Researcher: The surface this antibody Fv covers is a patch of loops and strands on a plasmid stabilization protein from Geoalkalibacter subterraneus.

The target sequence is: MAHRIVWSPQALSDVEGIAEYIEQDSPFYARTVVARIVAATRNLVQFPMTGRVVPEMRDFAFREVFAFNYRIIYQVEETVVTIVAVVHGKRLLDTGCDE

The starting Fv is: VH: QVQLQQSDAELVKPGASVKISCKASGYTSTIKLMHWVKQKPEQGLEWIGYINLNNGRAKYNEKFKGKATLTADKSSSTAYMQLNSLTSEDSAVYFCKMVGSRYWGQGTTLTVSS VL: DIVMTQSQKFMSTSLGNRVSVTCKASQNINKSLAWFQQKPGQSPKTLIYSDGNDNSGVPDRFTGSGSGTDFTLTINNVQSEDLAEYFCQQYESAPLTFGGGTKLEIK

Predicted structure:
Amino acid sequence: MAHRIVWSPQALSDVEGIAEYIEQDSPFYARTVVARIVAATRNLVQFPMTGRVVPEMRDFAFREVFAFNYRIIYQVEETVVTIVAVVHGKRLLDTGCDE
Amino acid sequence: QVQLQQSDAELVKPGASVKISCKASGYTSTIKLMHWVKQKPEQGLEWIGYINLNNGRAKYNEKFKGKATLTADKSSSTAYMQLNSLTSEDSAVYFCKMVGSRYWGQGTTLTVSS
Amino acid sequence: DIVMTQSQKFMSTSLGNRVSVTCKASQNINKSLAWFQQKPGQSPKTLIYSDGNDNSGVPDRFTGSGSGTDFTLTINNVQSEDLAEYFCQQYESAPLTFGGGTKLEIK
Repeated sequence: MAHRIVWSPQALSDVEGIAEYIEQDSPFYARTVVARIVAATRNLVQFPMTGRVVPEMRDFAFREVFAFNYRIIYQVEETVVTIVAVVHGKRLLDTGCDE
Repeated sequence: QVQLQQSDAELVKPGASVKISCKASGYTSTIKLMHWVKQKPEQGLEWIGYINLNNGRAKYNEKFKGKATLTADKSSSTAYMQLNSLTSEDSAVYFCKMVGSRYWGQGTTLTVSS
Repeated sequence: DIVMTQSQKFMSTSLGNRVSVTCKASQNINKSLAWFQQKPGQSPKTLIYSDGNDNSGVPDRFTGSGSGTDFTLTINNVQSEDLAEYFCQQYESAPLTFGGGTKLEIK
């Protein structure tokens, strides 16, 4: 069954922040990154289980796919995929600094 | 500190229904999926399903569809599991477990006896 | 459904020894495997994730390894408090499934 994609307010804010950060140096690259992030979610309509389990969650219902170095974190339900967050992959690599 | 407190042990007759609760306290994450697991003596653990405490939507193991009904009270962060048409096969210890954590409830023992 | 198999139901060892508890998945689960410890009358306790991370109060003598279908929990320098049953559990896909358990005993 095909899933419907829904964007959480947090995920939309994440993408806006990424775009604003990149636009300081390259408006073209900012558009490219945003386009890649959106495109990466399109496959989730038909293949919601294609992403890997989010290491921080360790639950089959929370998965991620990548656009460049950005993690696109989503929740899979019966008929809906919710994009929960979009974060830079380096946050995962800084495990010792989360206080 | 996150804690999961389950309701007390139940002794019930075959054919009855029971409702087991699991209250989460000290949990600050916005992601609240509560899983339910059954354990019988000499048998392994079986996943029953989960419920999202924020939106009330549940997912079930096919084995437990029609047997178990998962509900939630968002304001109190409490998950409920109702078990229907009880038989001796439903006698077990039932645990709740929150997503993304090591936190397990203390278990609720259900004994179905004629 | 992904079948999780722990082929050894019982293992005997001596204090201070090294033991390995194995778990096999019927299909690829990447690194989506957890090990639980359960003592009689207690809830299971999450012990180790096979994704290799977590510094949350687990003694260093417990390590998890493996990926894909073959996983191992290694207990070095076995202590008396390690006498328990150990279960593996996959979280790659629903339904969540558990191994049958391995009871660790001292001779």

How do the two meet?

Modeller: Target F60 sits among side chains from both antibody chains. VH also covers target M57, D59 and F62, while VL meets target V53, R58 and R63. All structures here are computed, and each effect on binding is a judgement drawn from a predicted interface, not a measurement.

Binder residues carry VH or VL and are numbered sequentially along each chain; the rest are the target's. Each variant is compared with the template, the best design so far.

Researcher: VL S32, in CDR-L1, grazes V53. What does VL S32R do?

Modeller: The variant is predicted to bind much more weakly. The arginine rests against V53 and VH I31 gains V84, so the contacts do not explain the loss.

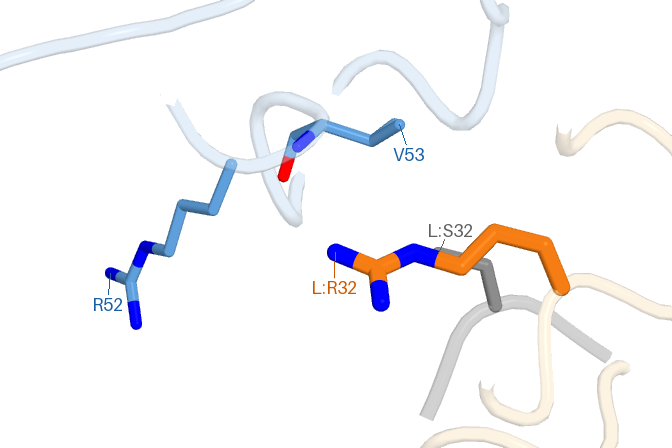
VL S32R near target R52 and V53, with the old side chain gray, the new one orange and target residues blue. In every panel, a dashed line is a polar contact in that particular model; only those that persist from model to model count as bonds in the text.

Researcher: And VL S93L in CDR-L3, where serine lightly touches F60 and R63?

Modeller: The modelled interface improves, and this becomes the template. Leucine keeps both light contacts and also brushes M49, perhaps extending the hydrophobic cover beside F60.

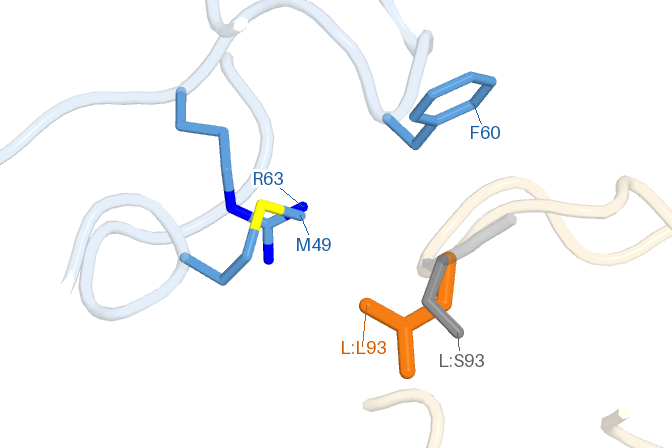
VL S93L with target M49, F60 and R63.

Researcher: VH Y50 lies against F60. VL Y91 rests on V53 and R58, with a backbone hydrogen bond to F60. What about VH Y50M plus VL Y91V?

Modeller: Predicted binding is far weaker. No reliable pose emerges, so the new contacts are unknown. Removing two central aromatic rings may undermine the interface, but neither mutation can be blamed alone.

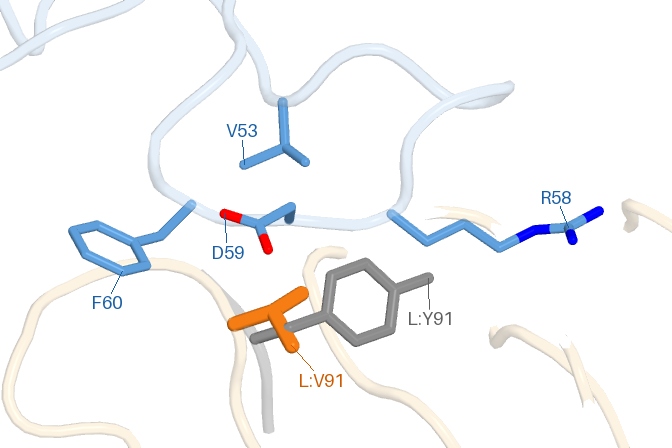
VL Y91V with target V53, R58, D59 and F60.

Researcher: VH I31, in CDR-H1, contacts M57 and F62, and VL A94 contacts F60. How does VH I31N with VL A94P fare?

Modeller: It is predicted to bind more tightly, and both mutations join the template. Asparagine keeps F62 but loses M57, while proline stays against F60. Proline may stiffen CDR-L3 in a useful shape, though the two effects are not separated.

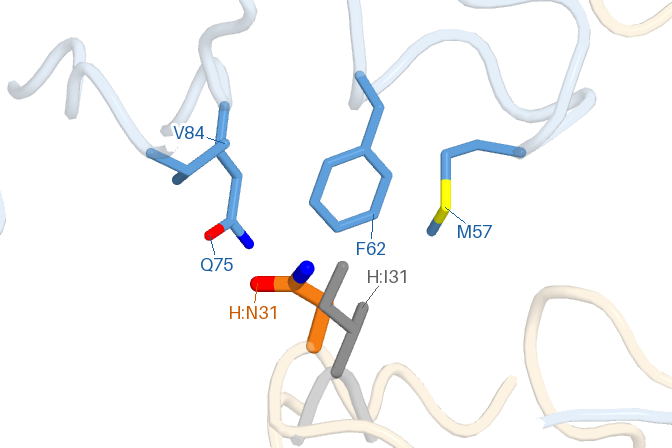
VH I31N with target M57, F62, Q75 and V84.

Researcher: What if VH Y50W enlarges the CDR-H2 ring that meets F60?

Modeller: It underperforms in silico. Tryptophan touches both F60 and E77, while VH N31 gains M57 and VH R57 leans on E77. Despite the added contacts, the larger ring may fit less comfortably beside F60.

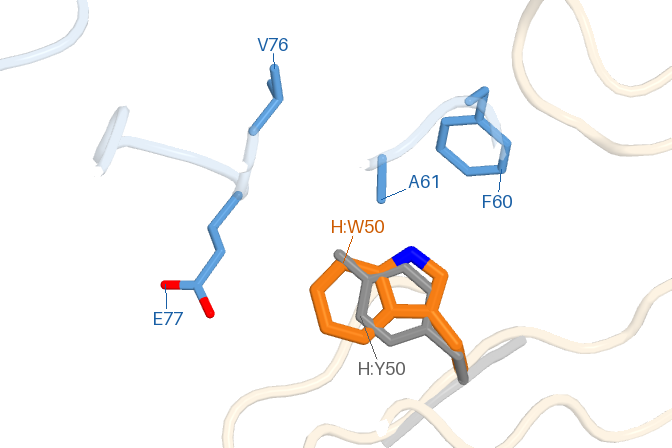
VH Y50W with target F60, A61, V76 and E77.

Researcher: VH Y103, in CDR-H3, has no consistent target contact. What follows from VH Y103L?

Modeller: Predicted binding is about the same, so the template stays. Leucine only skims E99, which suggests a peripheral position.

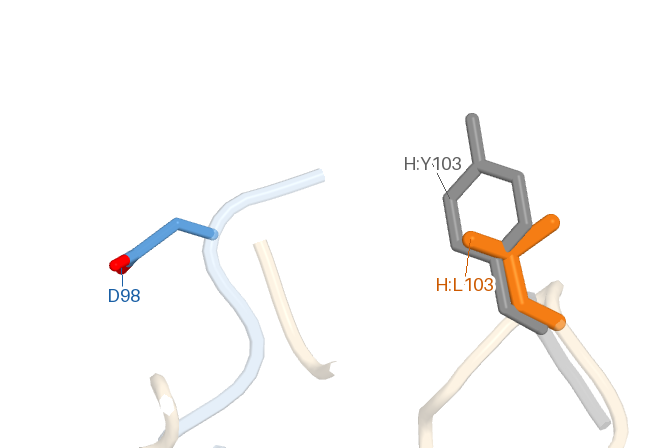
VH Y103L with target D98.

Researcher: Consider VH Y27F with VL Y91Q. The first tyrosine brushes G96; the second contacts V53, R58 and D59 and bonds to the F60 backbone.

Modeller: The modelled interface deteriorates sharply. Phenylalanine makes no lasting contact, and glutamine only grazes V53, R58 and F60, although VH N31 gains M57. Losing the VL ring's packing and the backbone bond is the likelier cause, though this pair cannot establish it.

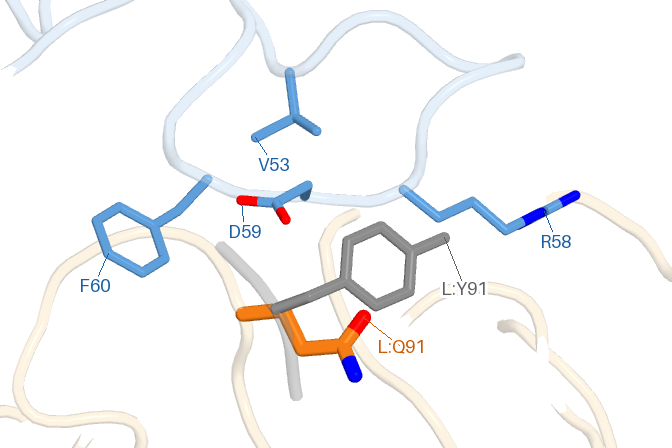
VL Y91Q with target V53, R58, D59 and F60.

Researcher: VH L33, in CDR-H1, sits against F62. What about VH L33F?

Modeller: It is predicted to bind far worse. Phenylalanine still meets F62, so the contacts offer no explanation. Possibly a space that suits leucine cannot comfortably take a rigid ring.

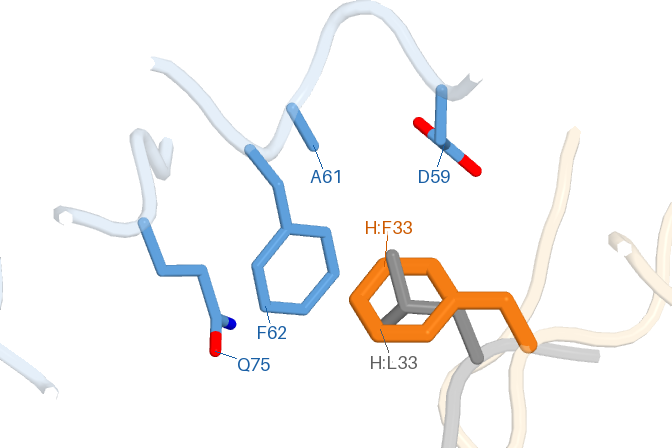
VH L33F with target D59, A61, F62 and Q75.

Researcher: And VH Y27H with VH N31M, where tyrosine grazes G96 and asparagine contacts F62?

Modeller: The variant performs comparably in silico and is not kept. Histidine has no stable contact, while methionine reaches M57, F62 and V84. That wider hydrophobic contact brings no evident benefit in this pairing.

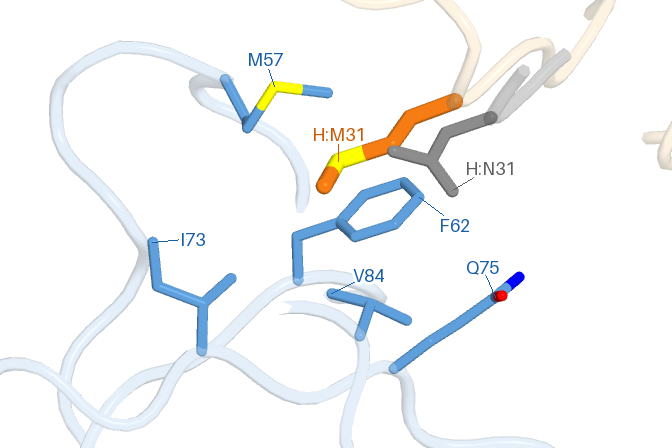
VH N31M with target M57, F62, I73, Q75 and V84.

Researcher: VH N52, in CDR-H2, lightly touches Q75 and E77. VH V99, in CDR-H3, lies against M57, D59 and F62. What do VH N52D and VH V99N do?

Modeller: Predicted binding is stronger, and both enter the template. Aspartate hydrogen-bonds to Q75, despite sitting near the like charge of E77, and asparagine retains only D59. The new bond may help, as may a polar neighbour for D59, but the credit cannot be divided.

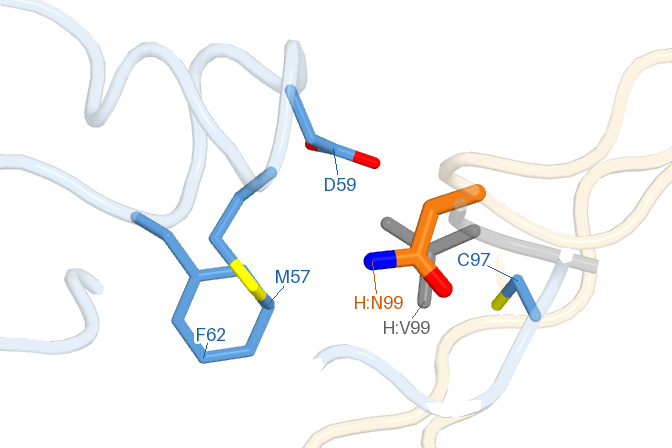
VH V99N with target M57, D59, F62 and C97.

Researcher: VH N31 contacts F62, and VH R102 has a backbone hydrogen bond with D98. How about VH N31V plus VH R102H?

Modeller: Predicted binding hardly changes, and the template stands. Valine has no persistent contact, histidine merely brushes D98, and VH K32 loses its hydrogen bond to the T95 backbone. These interactions appear dispensable.

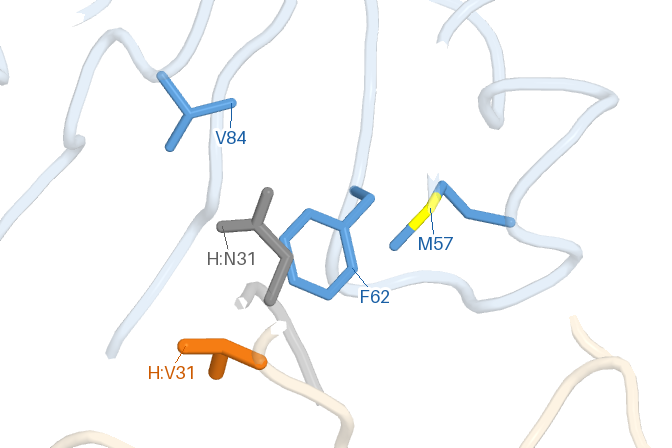
VH N31V with target M57, F62 and V84.

Researcher: VL L93 now rests on M49, and VL P94 on F60. What happens with VL L93I and VL P94Y?

Modeller: The variant underperforms badly in silico. Isoleucine only grazes F60. Tyrosine contacts F60 and A61 and hydrogen-bonds to D59, and contacts appear elsewhere with M57, R58 and T95. However, VH W47, VH Y50 and VH K59 all lose F60. The bulky tyrosine may pry it away from VH, though the isoleucine could contribute.

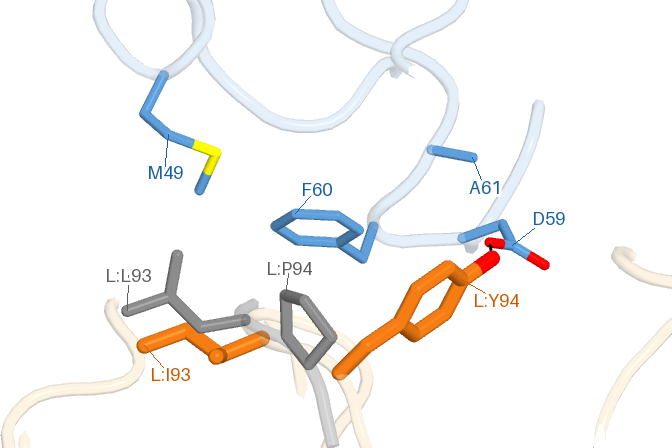
VL P94Y and VL L93I with target M49, D59, F60 and A61.

Researcher: Take VH S101D with VL Y91Q. The serine skims C97 and D98, while the tyrosine holds V53, R58 and the F60 backbone.

Modeller: This is predicted to bind more weakly. Aspartate finds no steady partner, and glutamine keeps only faint contact with V53, R58 and F60. VH L33 gains D59, while VH K32 loses its T95 bond. The missing ring is again a plausible cause, but is not isolated.

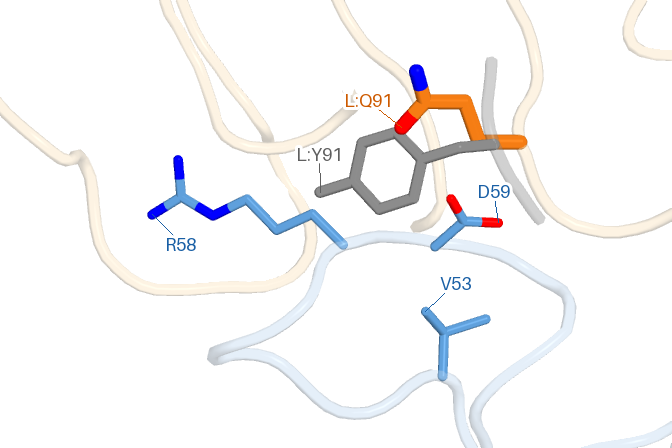
VL Y91Q with target V53, R58 and D59.

Researcher: What does VL Y91E do alone, starting from those same tyrosine contacts?

Modeller: The modelled interface deteriorates. Glutamate just brushes V53, R58, D59 and F60. The bonds from VL N53 to R58 and VH K32 to T95 disappear, although VH T28 gains T95 and G96, and VH T30 gains M57. This isolates the position: the ring probably provides a broad packing surface that valine, glutamine and glutamate lack.

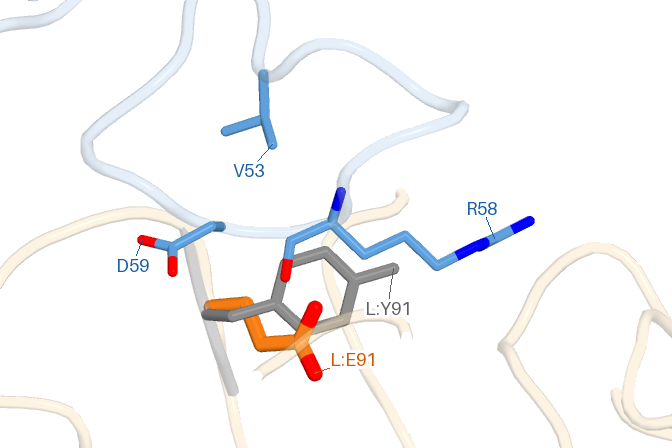
VL Y91E with target V53, R58 and D59.

Researcher: VH K59 touches F60 and forms a salt bridge with E78, and VH R102 has its backbone bond with D98. What about VH K59G with VH R102K?

Modeller: It is predicted to bind about as well, and is not carried forward. Glycine loses both contacts, the new lysine grazes E99, and VL P94 gains M49. The E78 salt bridge seems nonessential.

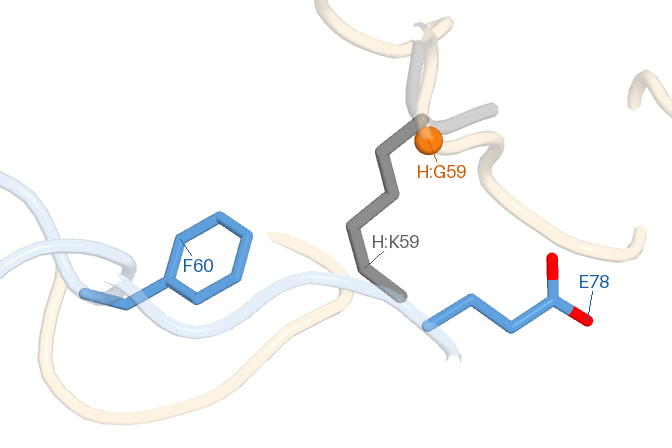
VH K59G with target F60 and E78.

Researcher: Framework residue VL Y49 lies against R58, which forms a salt bridge with VL D51 in CDR-L2. How do VL Y49F and VL D51N fare?

Modeller: The variant is level with the template in silico, so the template remains. Phenylalanine keeps the R58 contact, and asparagine hydrogen-bonds to R58 and the P55 backbone, while VH K32 loses its T95 bond. Neutral hydrogen bonds may compensate for the lost charge pair.

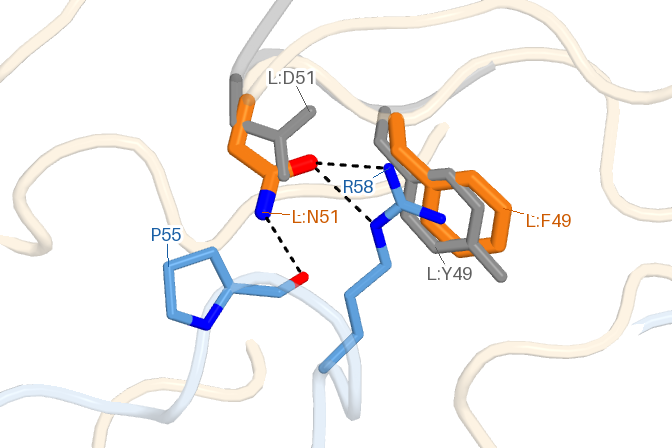
VL D51N and VL Y49F with target P55 and R58.

Researcher: And VL P94I, replacing the proline against F60?

Modeller: Predicted binding is much weaker. Isoleucine still touches F60, but VH W47 and VH K59 lose it. VL N53 also loses its R58 bond, while VH T28 gains one to the G96 backbone. As with tyrosine here, a larger side chain seems to disturb how F60 sits between the chains.

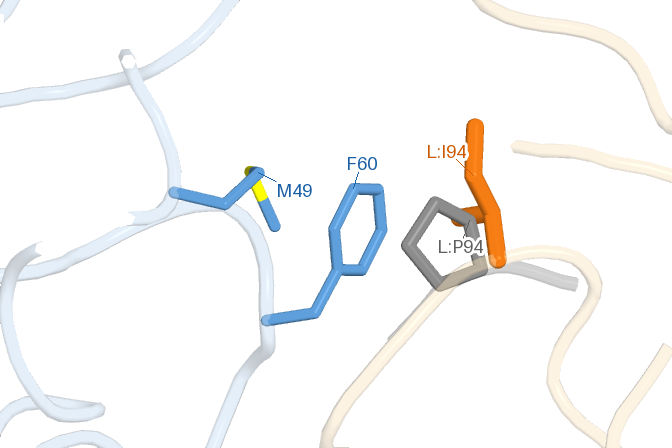
VL P94I with target M49 and F60.

Researcher: VH G100, in CDR-H3, lightly touches M57, C97 and D98. What does VH G100N do?

Modeller: Predicted binding is essentially unchanged, and the mutation is not kept. The asparagine, VH T30 and VH N31 all settle against M57, with VH N31 also bonding to its backbone, while VH K32 loses its T95 bond. Extra contact with M57 again seems to add little.

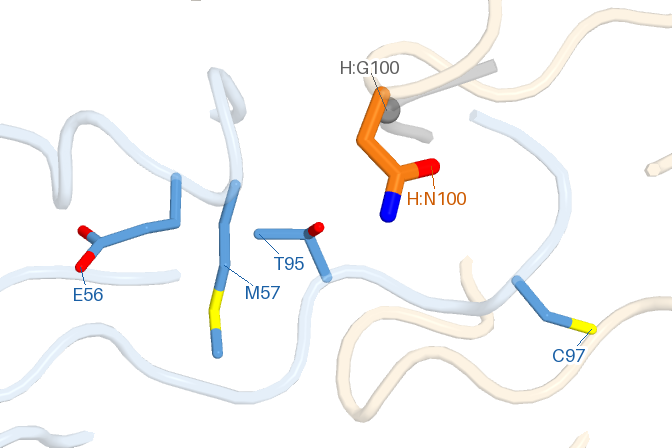
VH G100N with target E56, M57, T95 and C97.

Researcher: Which design comes out best overall?

Modeller: The template carrying VH I31N, VH N52D, VH V99N, VL S93L and VL A94P. It is predicted to bind far better than the starting Fv, and its interface is modelled with confidence.

Its sequence is: VH: QVQLQQSDAELVKPGASVKISCKASGYTSTNKLMHWVKQKPEQGLEWIGYIDLNNGRAKYNEKFKGKATLTADKSSSTAYMQLNSLTSEDSAVYFCKMNGSRYWGQGTTLTVSS VL: DIVMTQSQKFMSTSLGNRVSVTCKASQNINKSLAWFQQKPGQSPKTLIYSDGNDNSGVPDRFTGSGSGTDFTLTINNVQSEDLAEYFCQQYELPPLTFGGGTKLEIK

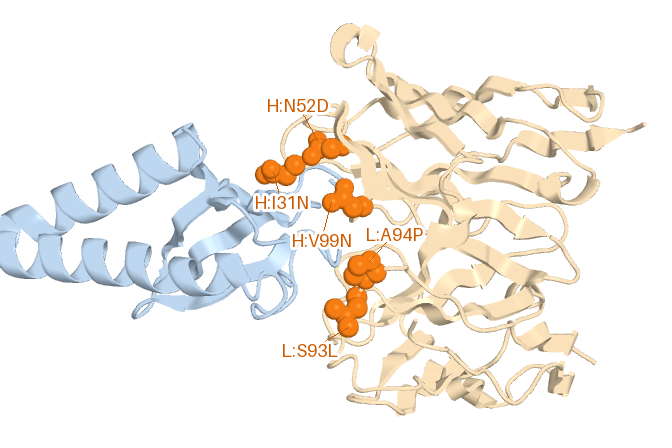
The final complex, with the target pale blue, the binder pale orange and side chains that differ from the start as orange spheres.

Researcher: What does this target want from a binder?

Modeller: The predictions favor a close fit around target R58 through F62. F60 is enclosed by aromatic VH W47 and VH Y50, together with VL L96 and a compact residue at VL 94, proline in the best design. Tyrosine at VL 91 covers V53 and R58, leucine at VH 33 suits F62, and leucine at VL 93 reaches M49.

Around that core, they favor polar partners. VH D52 and VH N99, supported only as a pair, meet Q75 and D59. VH H35 bonds to D59, VH R57 pairs with E77 and VL E92 with R63, though no variant tests those binder positions. R58 appears to accept either a charged or a neutral partner at VL 51, and contacts with E78 and the target's tail look negotiable.

The predictions disfavor giving up the ring at VL 91 and adding bulk at VL 32, VL 94, VH 33 or VH 50. Even when larger side chains there make more contacts, predicted binding is weaker.